# Shaping a nanobody against a PqqD family protein

An aspartate sits on one of the target's helices, a negative charge among valine and phenylalanine side chains, with more acidic residues on the neighbouring loops. This is the site our nanobody faces on a PqqD family protein from Actinomycetota. Every structure and binding outcome here comes from computation, with nothing measured in the laboratory.

Target sequence: MSEREGPGPEPGLNTRVKRLAGIAWRIVDEEAVLVNVKQDEVIHLDPVGSFIWSKMDGQAPMQEIADAVVEEFEVDLETALEDALVFARRLLEQGAAEVVELE

Starting nanobody: QVQLVESGGGLVQAGGSLRLSCAASGSKKPFYEMGWYRQAPGKQRELVAAIRSVDIIDYADSVKGRFTLSRDNAKNTVYLQMNSLKPEDTAVYYCNVRNRRSYWGQGTQVTVSS

Co-folded model of the target and the binder:
């Protein structure tokens, strides 16, 4: 299947997401605080969201991140997949992360 | 061992408010899901509100707009703010927390008088 141009689609299991460099962040008490300086916005993440965020380096596909969530938090795979994709979509919509295009 | 400490129940007049609290301990990892169920006499236990990690929240239709679920992950505590209470909200409210396994509190009585 060749490359496809489209609207900002839902992230899928093979999607790779990278934290944007313009987002400052720290982990306080296992919860990440993200600061979008351009928008003067602060985003707080719970422990699971912080874990997923920390793995969004543009290298791991969402399936791999969901597998890590299963092991770390002892949740079933179906739930981890669903929630990781929901979370990724929110970060993309908020401008905190971007999809890494292959090629 | 997982332990759940529930508080905040009681007797209140219709239109009043109560705030339920459930503090969980005894797990090395955060609970993935936390919430409240309720059971009225002669009825089956039903979901009231639950919050799943990455802040996915579900409310029963009957409580939307009146009840607000929140949590404090540092304290492993979930709160249920119940406003505009009705006699139909009278029930035993049970805290529920889960990862792979589900754990239940002993229940706290909420009674709403007309």
């Amino acid at each position: 299947m060749s490359e496809r141009e489209g609207p900002g689609p839902e992230p899928g299991l093979n999607t790779r997401v990278k934290r944007l460099a313009g987002i400052a962040w720290r982990i306080v008490d296992e919860e990440a605080v993200l600061v979008n300086v351009k928008q003067d916005e602060v985003i707080h993440l719970d422990p699971v969201g912080s874990f997923i965020w920390s793995k969004m380096d543009g290298q791991a596909p969402m399936q791999e991140i969901a597998d890590a969530v299963v092991e770390e938090f002892e949740v079933d795979l179906e739930t981890a997949l669903e929630d990781a994709l929901v979370f990724a979509r929110r970060l993309l919509e908020q401008g905190a992360a971007e999809v890494v295009e292959l090629e | 061992q997982v332990q759940l400490v529930e508080s905040g129940g009681g007797l209140v007049q219709a239109g009043g408010s109560l705030r339920l609290s459930c503090a969980a301990s005894g797990s090395k990892k955060p609970f993935y899901e936390m919430g409240w169920y309720r059971q009225a006499p002669g009825k089956q236990r039903e979901l009231v509100a639950a919050i799943r990690s990455v802040d996915i929240i579900d409310y029963a239709d009957s409580v939307k707009g009146r009840f607000t679920l929140s949590r404090d992950n540092a304290k492993n505590t979930v709160y249920l703010q119940m406003n505009s209470l009705k006699p139909e909200d009278t029930a035993v409210y049970y805290c529920n927390v889960r990862n792979r396994r589900s754990y239940w509190g002993q229940g706290t009585q909420v009674t709403v008088s007309s």

Residues are numbered sequentially along each chain, not by an antibody scheme. Each round makes substitutions in the nanobody and compares the result with the best design so far.

## Contacts from the three CDR loops

Problem: Pro30 in CDR1 rests on target Pro47, while Arg100 in CDR3 lies against target Glu74, sharing a backbone hydrogen bond with it. What do Pro30Thr and Arg100Lys do in this first round?

Solution: Predicted affinity is about the same, and the starting design stays. Thr30 only grazes Pro47, and binder Lys29 loses its hydrogen bond to target Glu72. Lys100 keeps both contacts with Glu74, as a backbone bond needs no particular side chain.

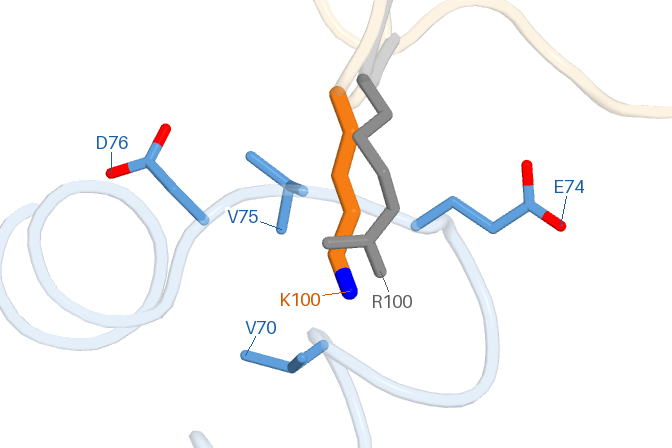
Arg100Lys beside target Glu74 and Val75, with the old side chain gray, the new one orange and target residues blue. Dashes in these pictures mark polar contacts in a single prediction; the text goes by what most predictions agree on, which may be fewer bonds.

Problem: Ser53 in CDR2 packs against target Val48. How does Ser53Val fare?

Solution: Predicted affinity is lower. Val53 touches target Val48 and Asp83, but its neighbour Val54 loses its packing on both. The branched side chain probably displaces that neighbour.

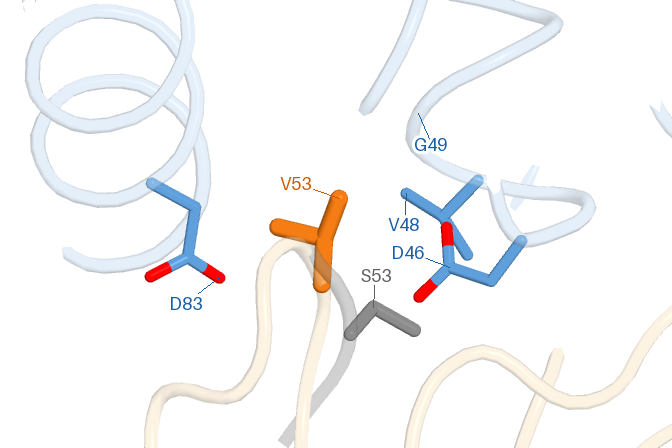
Ser53Val near target Val48 and Asp83.

Problem: Lys29 in CDR1 hydrogen-bonds to the backbone of target Glu71 and Glu72 and packs against Glu72 and Glu74. What if Lys29Arg joins Ser53Val, again replacing the serine on target Val48?

Solution: Predicted affinity is much lower. Val53 still meets Val48, but Arg29 retains only the bond to Glu72. The drop exceeds that of Ser53Val alone, suggesting that arginine fits less well here despite keeping the charge.

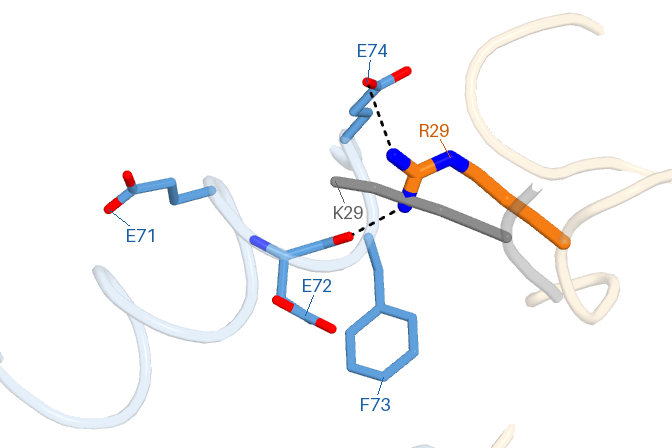
Lys29Arg beside target Glu71, Glu72 and Glu74.

Problem: Ile56 in CDR2 packs on target Asp83 and Val86, and Arg100 lies along target Glu74. What follows from Ile56Val with Arg100Phe?

Solution: The pair lowers predicted affinity. Phe100 keeps the backbone bond and spreads over target Glu74, Val75 and Asp76, while the shorter Val56 scarcely reaches Asp83. Lost helix packing or the loss of positive charge near an acidic loop could be responsible.

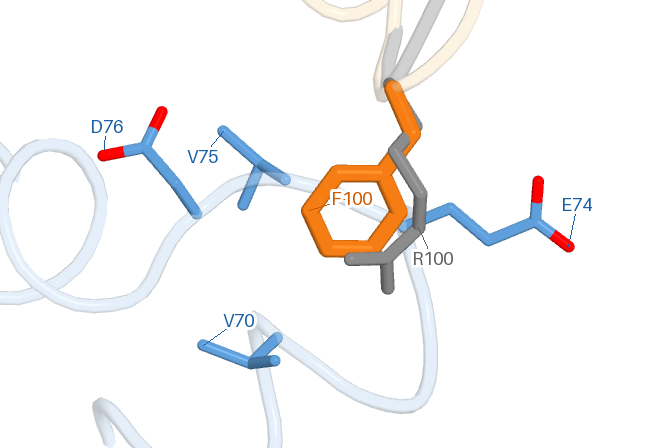
Arg100Phe beside target Glu74, Val75 and Asp76.

## The helical face around target Asp83

Problem: In CDR2, Arg52 forms a salt bridge with target Asp83, while Asp55 sits near the like charge of target Asp46. How do Arg52Tyr and Asp55Phe affect the design?

Solution: Predicted affinity is far lower, and no reliable bound arrangement emerges. Removing a possible repulsion apparently cannot offset losing the salt bridge, accommodating two rings, or both.

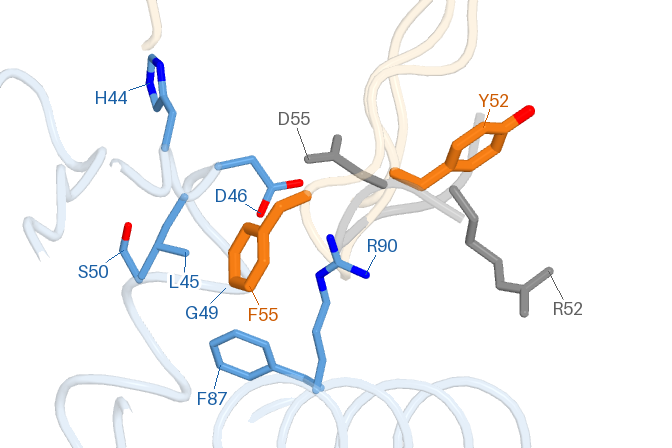
Asp55Phe and Arg52Tyr, with target Asp46, Phe87 and Arg90.

Problem: Tyr32 in CDR1 packs against target Val48, Val75, Thr79 and Asp83 and hydrogen-bonds to Asp83, the partner of Arg52. What do Tyr32Glu and Arg52Ser do?

Solution: They leave predicted affinity much lower, with the nanobody's placement uncertain. Both polar partners of Asp83 are gone, and the new glutamate would probably be repelled by this acidic surface.

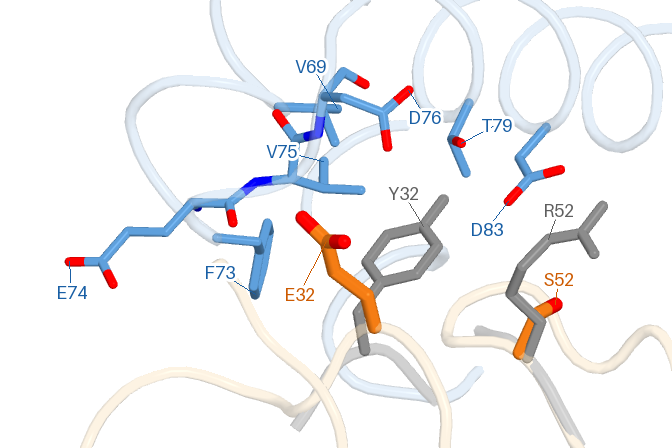
Tyr32Glu and Arg52Ser laid onto the earlier design's pose, near target Val75, Thr79 and Asp83.

Problem: Val54 in CDR2 packs among target Val48, Asp83 and Phe87, and its backbone hydrogen-bonds to target Asp46 and Arg90. What is the effect of Val54Phe?

Solution: This substitution alone makes predicted affinity far lower, and the complex cannot be modelled confidently. The space likely suits a compact side chain, and a ring may push the backbone away from its partners.

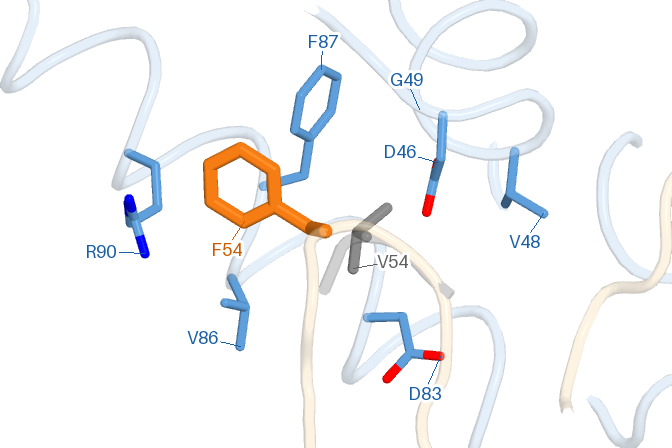
Val54Phe among target Val48, Asp83 and Phe87.

Problem: Tyr32 and Val54 both touch target Val48 and Asp83. What happens when Tyr32Met accompanies Val54Phe?

Solution: Again predicted affinity is much lower, with no dependable complex. Flexible methionine offers no rescue, but Val54Phe is so costly alone that this round says little about position 32.

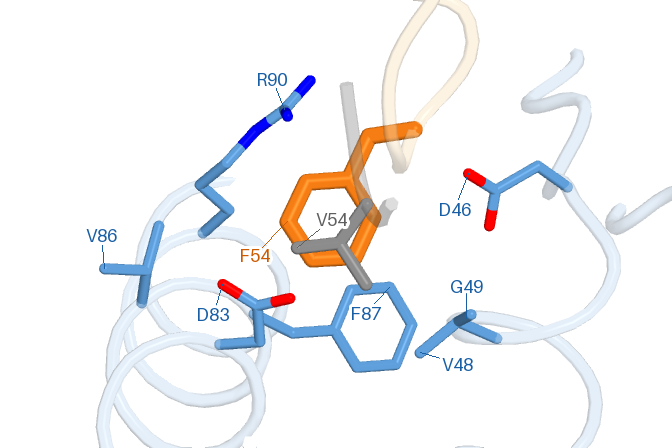
Val54Phe with target Asp46, Val48, Phe87 and Arg90.

Problem: Arg52 pairs with target Asp83, and Asp55 lies near target Asp46. What if both become neutral and polar, through Arg52Gln and Asp55Gln?

Solution: Predicted affinity ends up far lower, and the binding position is unresolved. Glutamine can hydrogen-bond but cannot form a salt bridge. With no rings to blame, the loss of Arg52 becomes the likelier explanation.

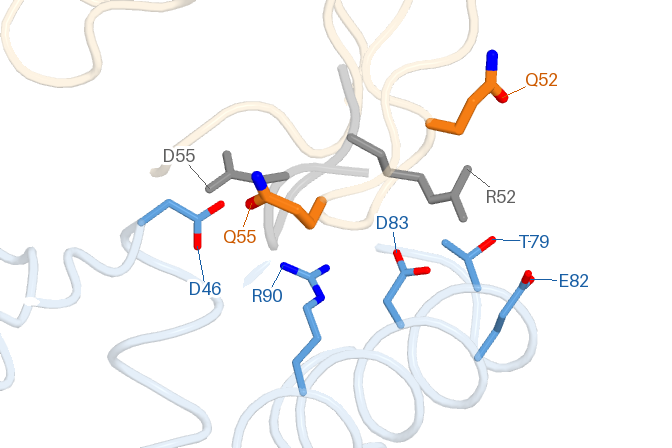
Asp55Gln and Arg52Gln laid onto the earlier design's pose, near target Asp46 and Asp83.

## The rim and its charges

Problem: Pro30 touches only target Pro47. How does Pro30Ile compare?

Solution: Predicted affinity is higher, making this the best design so far. Ile30 keeps the Pro47 contact and also reaches target Phe73. Its longer nonpolar side chain plausibly covers more hydrophobic surface.

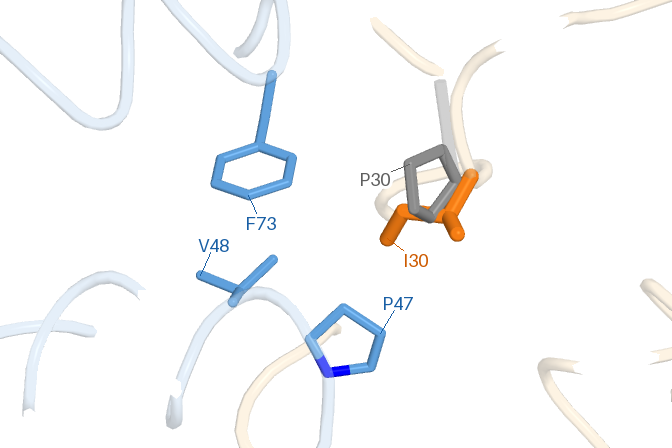
Pro30Ile beside target Pro47, Val48 and Phe73.

Problem: Asp58 in CDR2 has no persistent contact with the target. What does Asp58Asn do?

Solution: Predicted affinity is lower, so the substitution is set aside. Asn58 makes no lasting contact either, and the interface offers no explanation.

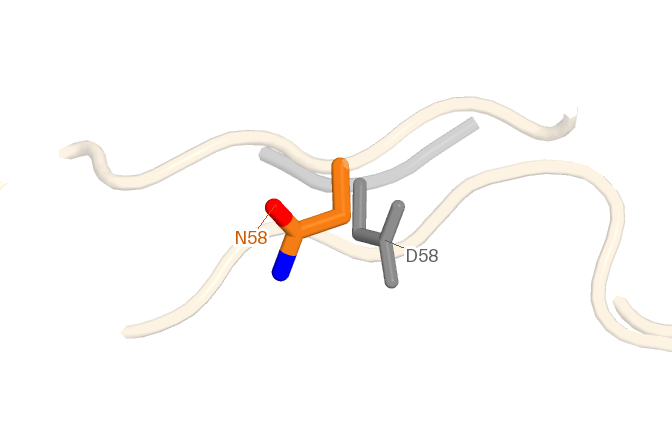
Asp58Asn, with no target residue close enough to draw.

Problem: Arg52 bridges to target Asp83, and Arg100 holds the backbone of target Glu74. What comes of Arg52Leu with Arg100His?

Solution: The result is a far lower predicted affinity and no trustworthy docking. Leucine cannot balance the charge of Asp83. Other replacements at 100 leave the complex in place, so suspicion falls mainly on position 52.

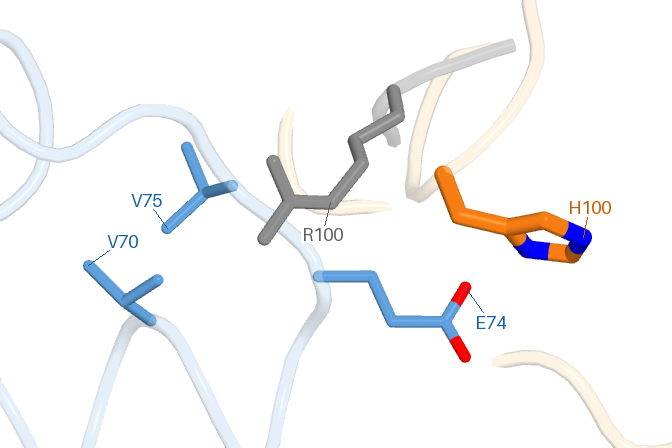
Arg100His laid onto the earlier design's pose, near target Glu74 and Val75.

Problem: Lys29 now bonds to the backbone of target Glu72 and forms a salt bridge with Glu74, while Ile56 packs on target Asp83 and Val86. How do Lys29His and Ile56Val fare?

Solution: Together they give lower predicted affinity. His29 has no stable contact, and Val56 only brushes target Asp83, Val86 and Arg90. Both side chains seem too short, though their separate costs are unknown.

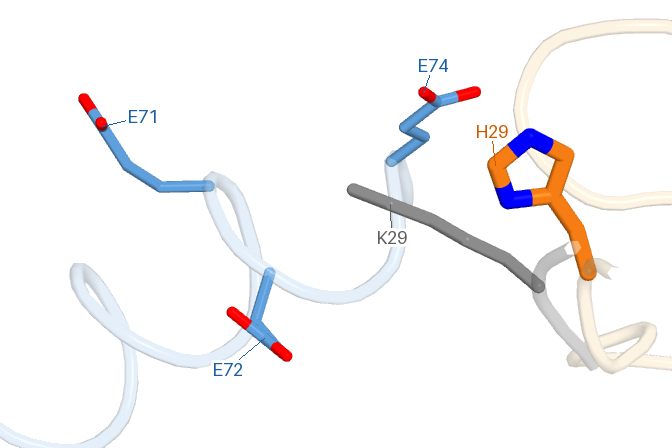
Lys29His near target Glu71, Glu72 and Glu74.

## The CDR2 turn and CDR3

Problem: Ser53 touches target Val48, and Asn99 in CDR3 touches target Glu74. What do Ser53Phe and Asn99Arg bring?

Solution: Predicted affinity is lower. Phe53 meets target Asp46, Val48, Gly49, Ile52 and Asp83, Arg99 adds a salt bridge to Glu74, and binder Tyr32 reaches target Phe73. Binder Asn73, however, loses its hydrogen bond to target Glu31. The ring may wedge the nanobody out of position despite the added contacts.

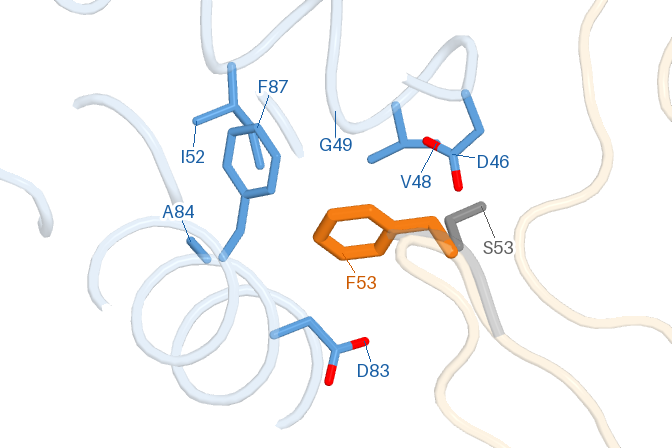
Ser53Phe among target Asp46, Val48, Ile52 and Asp83.

Problem: With Ser53 still on target Val48 and Asn99 on target Glu74, what about Ser53Gly and Asn99Arg?

Solution: Predicted affinity is higher, and both substitutions enter the best design so far. Gly53 hardly touches the target, and Arg99 packs on Glu74. Binder Arg52 gains a salt bridge with target Glu82, Asp55 packs on target Asp46, and Tyr32 reaches target Phe73. Only position 53 differs from the previous round, so glycine is preferred to phenylalanine, probably because it lets the loop settle closer.

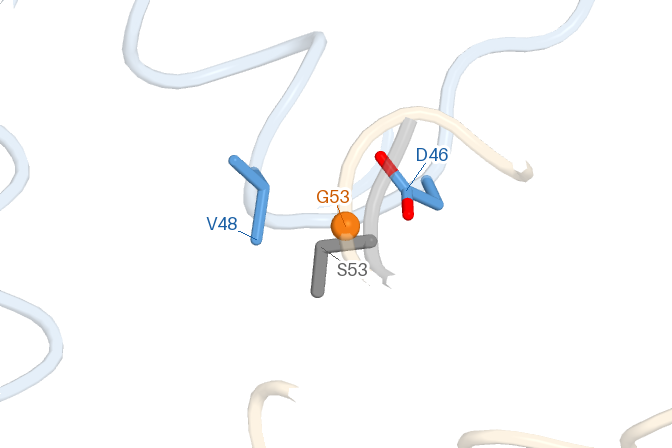
Ser53Gly near target Asp46 and Val48.

Problem: Gly53 skims target Asp46, Val48 and Asp83, while Val54 packs on target Val48, Asp83 and Phe87 and bonds to Asp46 and Arg90. What follows from Gly53Met and Val54Tyr?

Solution: Predicted affinity is much lower. Met53 packs on target Val48, Ile52 and Asp83, but Tyr54 keeps only the backbone bond to Asp46. Although Arg99 gains a salt bridge to target Glu74, Arg52 loses Glu82 and Tyr32 loses Phe73. Crowding at the turn is the likely cause.

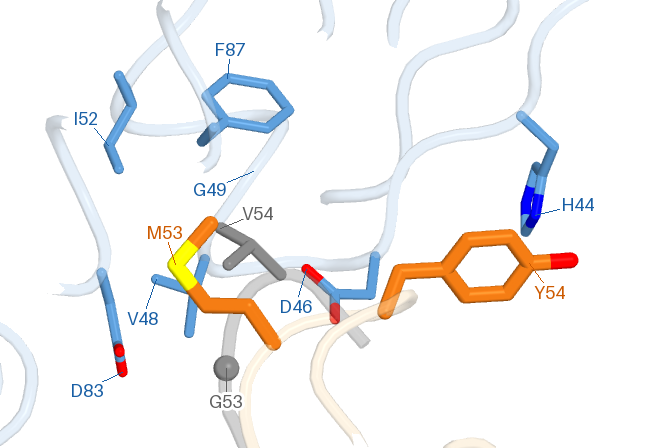
Val54Tyr and Gly53Met among target Asp46, Val48, Asp83 and Phe87.

Problem: Neither Asp58 nor Arg101 in CDR3 touches the target consistently. What do Asp58Asn and Arg101Asn do together?

Solution: Predicted affinity is higher, and this becomes the best design so far. Neither asparagine makes a lasting contact. Arg99, though, gains a backbone partner in target Glu72, packing on Phe73 and a salt bridge to Glu74, while binder Arg98 loses its salt bridge to target Asp76. CDR3 may have shifted. Asp58Asn alone lowers predicted affinity in an earlier design, so the gain may depend on Arg101Asn or on the changed background.

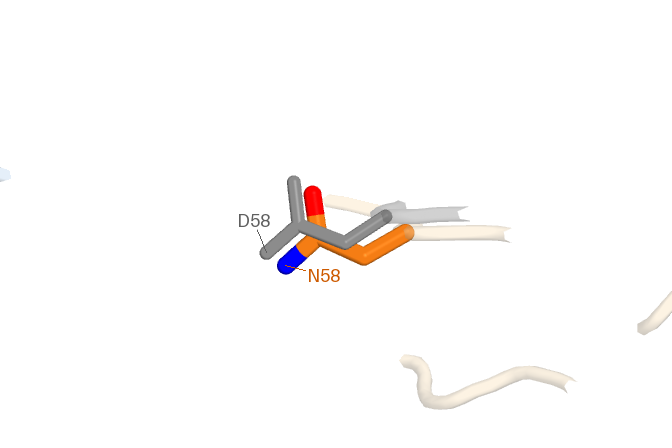
Asp58Asn, with no target residue within drawing range.

## The nonpolar contacts

Problem: Ile30 packs on target Pro47 and Phe73. What does Ile30Val change?

Solution: Predicted affinity is essentially unchanged, and Ile30 stays. Val30 keeps Pro47 but loses Phe73, while binder Lys29 gains a salt bridge to target Glu74. These may offset each other, or the Phe73 contact may matter little now that Tyr32 and Arg99 also touch it.

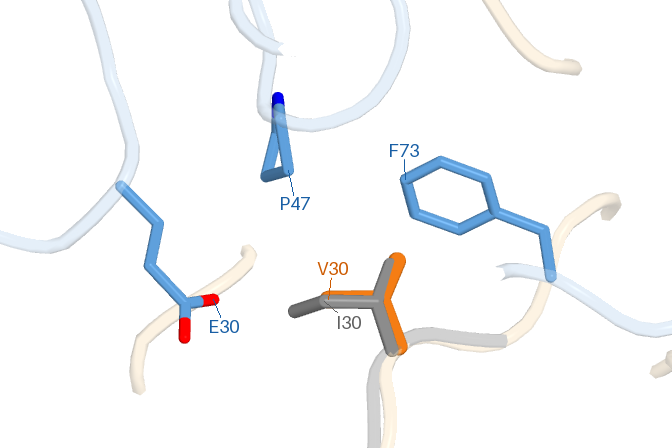
Ile30Val near target Pro47 and Phe73.

Problem: Tyr32 covers target Val48, Phe73 and Val75 and bonds to Asp83, while Val54 sits among target Val48, Asp83 and Phe87. How do Tyr32Met and Val54Trp fare?

Solution: Predicted affinity is far lower, and no convincing complex forms in the model. Tryptophan probably overfills position 54, and methionine lacks the hydroxyl that bonds to Asp83.

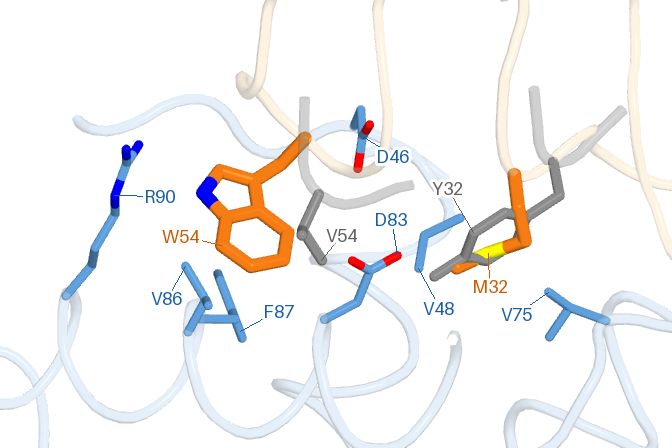
Val54Trp and Tyr32Met with target Val48, Val75, Asp83 and Phe87.

## What the target wants

The best design overall carries Pro30Ile, Ser53Gly, Asp58Asn, Asn99Arg and Arg101Asn. Its predicted affinity is far higher than that of the starting nanobody, and its interface is modelled with confidence.

Final nanobody: QVQLVESGGGLVQAGGSLRLSCAASGSKKIFYEMGWYRQAPGKQRELVAAIRGVDIINYADSVKGRFTLSRDNAKNTVYLQMNSLKPEDTAVYYCNVRRRNSYWGQGTQVTVSS

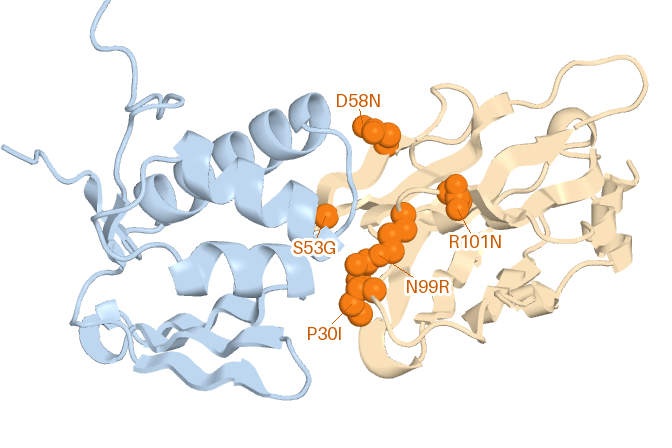
The final complex, with the target pale blue, the binder pale orange and side chains that differ from the start as orange spheres.

The predictions favor surrounding target Asp83 with a hydrogen-bonding aromatic at binder position 32 and an arginine at 52 that also reaches target Glu82, although neither position is tested alone. Beside them, they favor glycine at 53, a compact valine at 54 against target Val48 and Phe87, and isoleucine at 56 to reach target Val86.

At the rim, the models prefer isoleucine or valine at 30 on target Pro47, with Lys29 and Arg99 facing the acidic loop around target Glu74, where position 100 supplies a backbone hydrogen bond. In the binder's framework, Arg71 pairs with target Asp46 and Asn73 with target Glu31, and neither is varied.

The predictions argue against aromatic rings at 54, side chains larger than serine at 53, and combinations that remove Arg52 or shorten Ile56. On this target they favor a close-fitting CDR2 turn over extra contacts that displace it.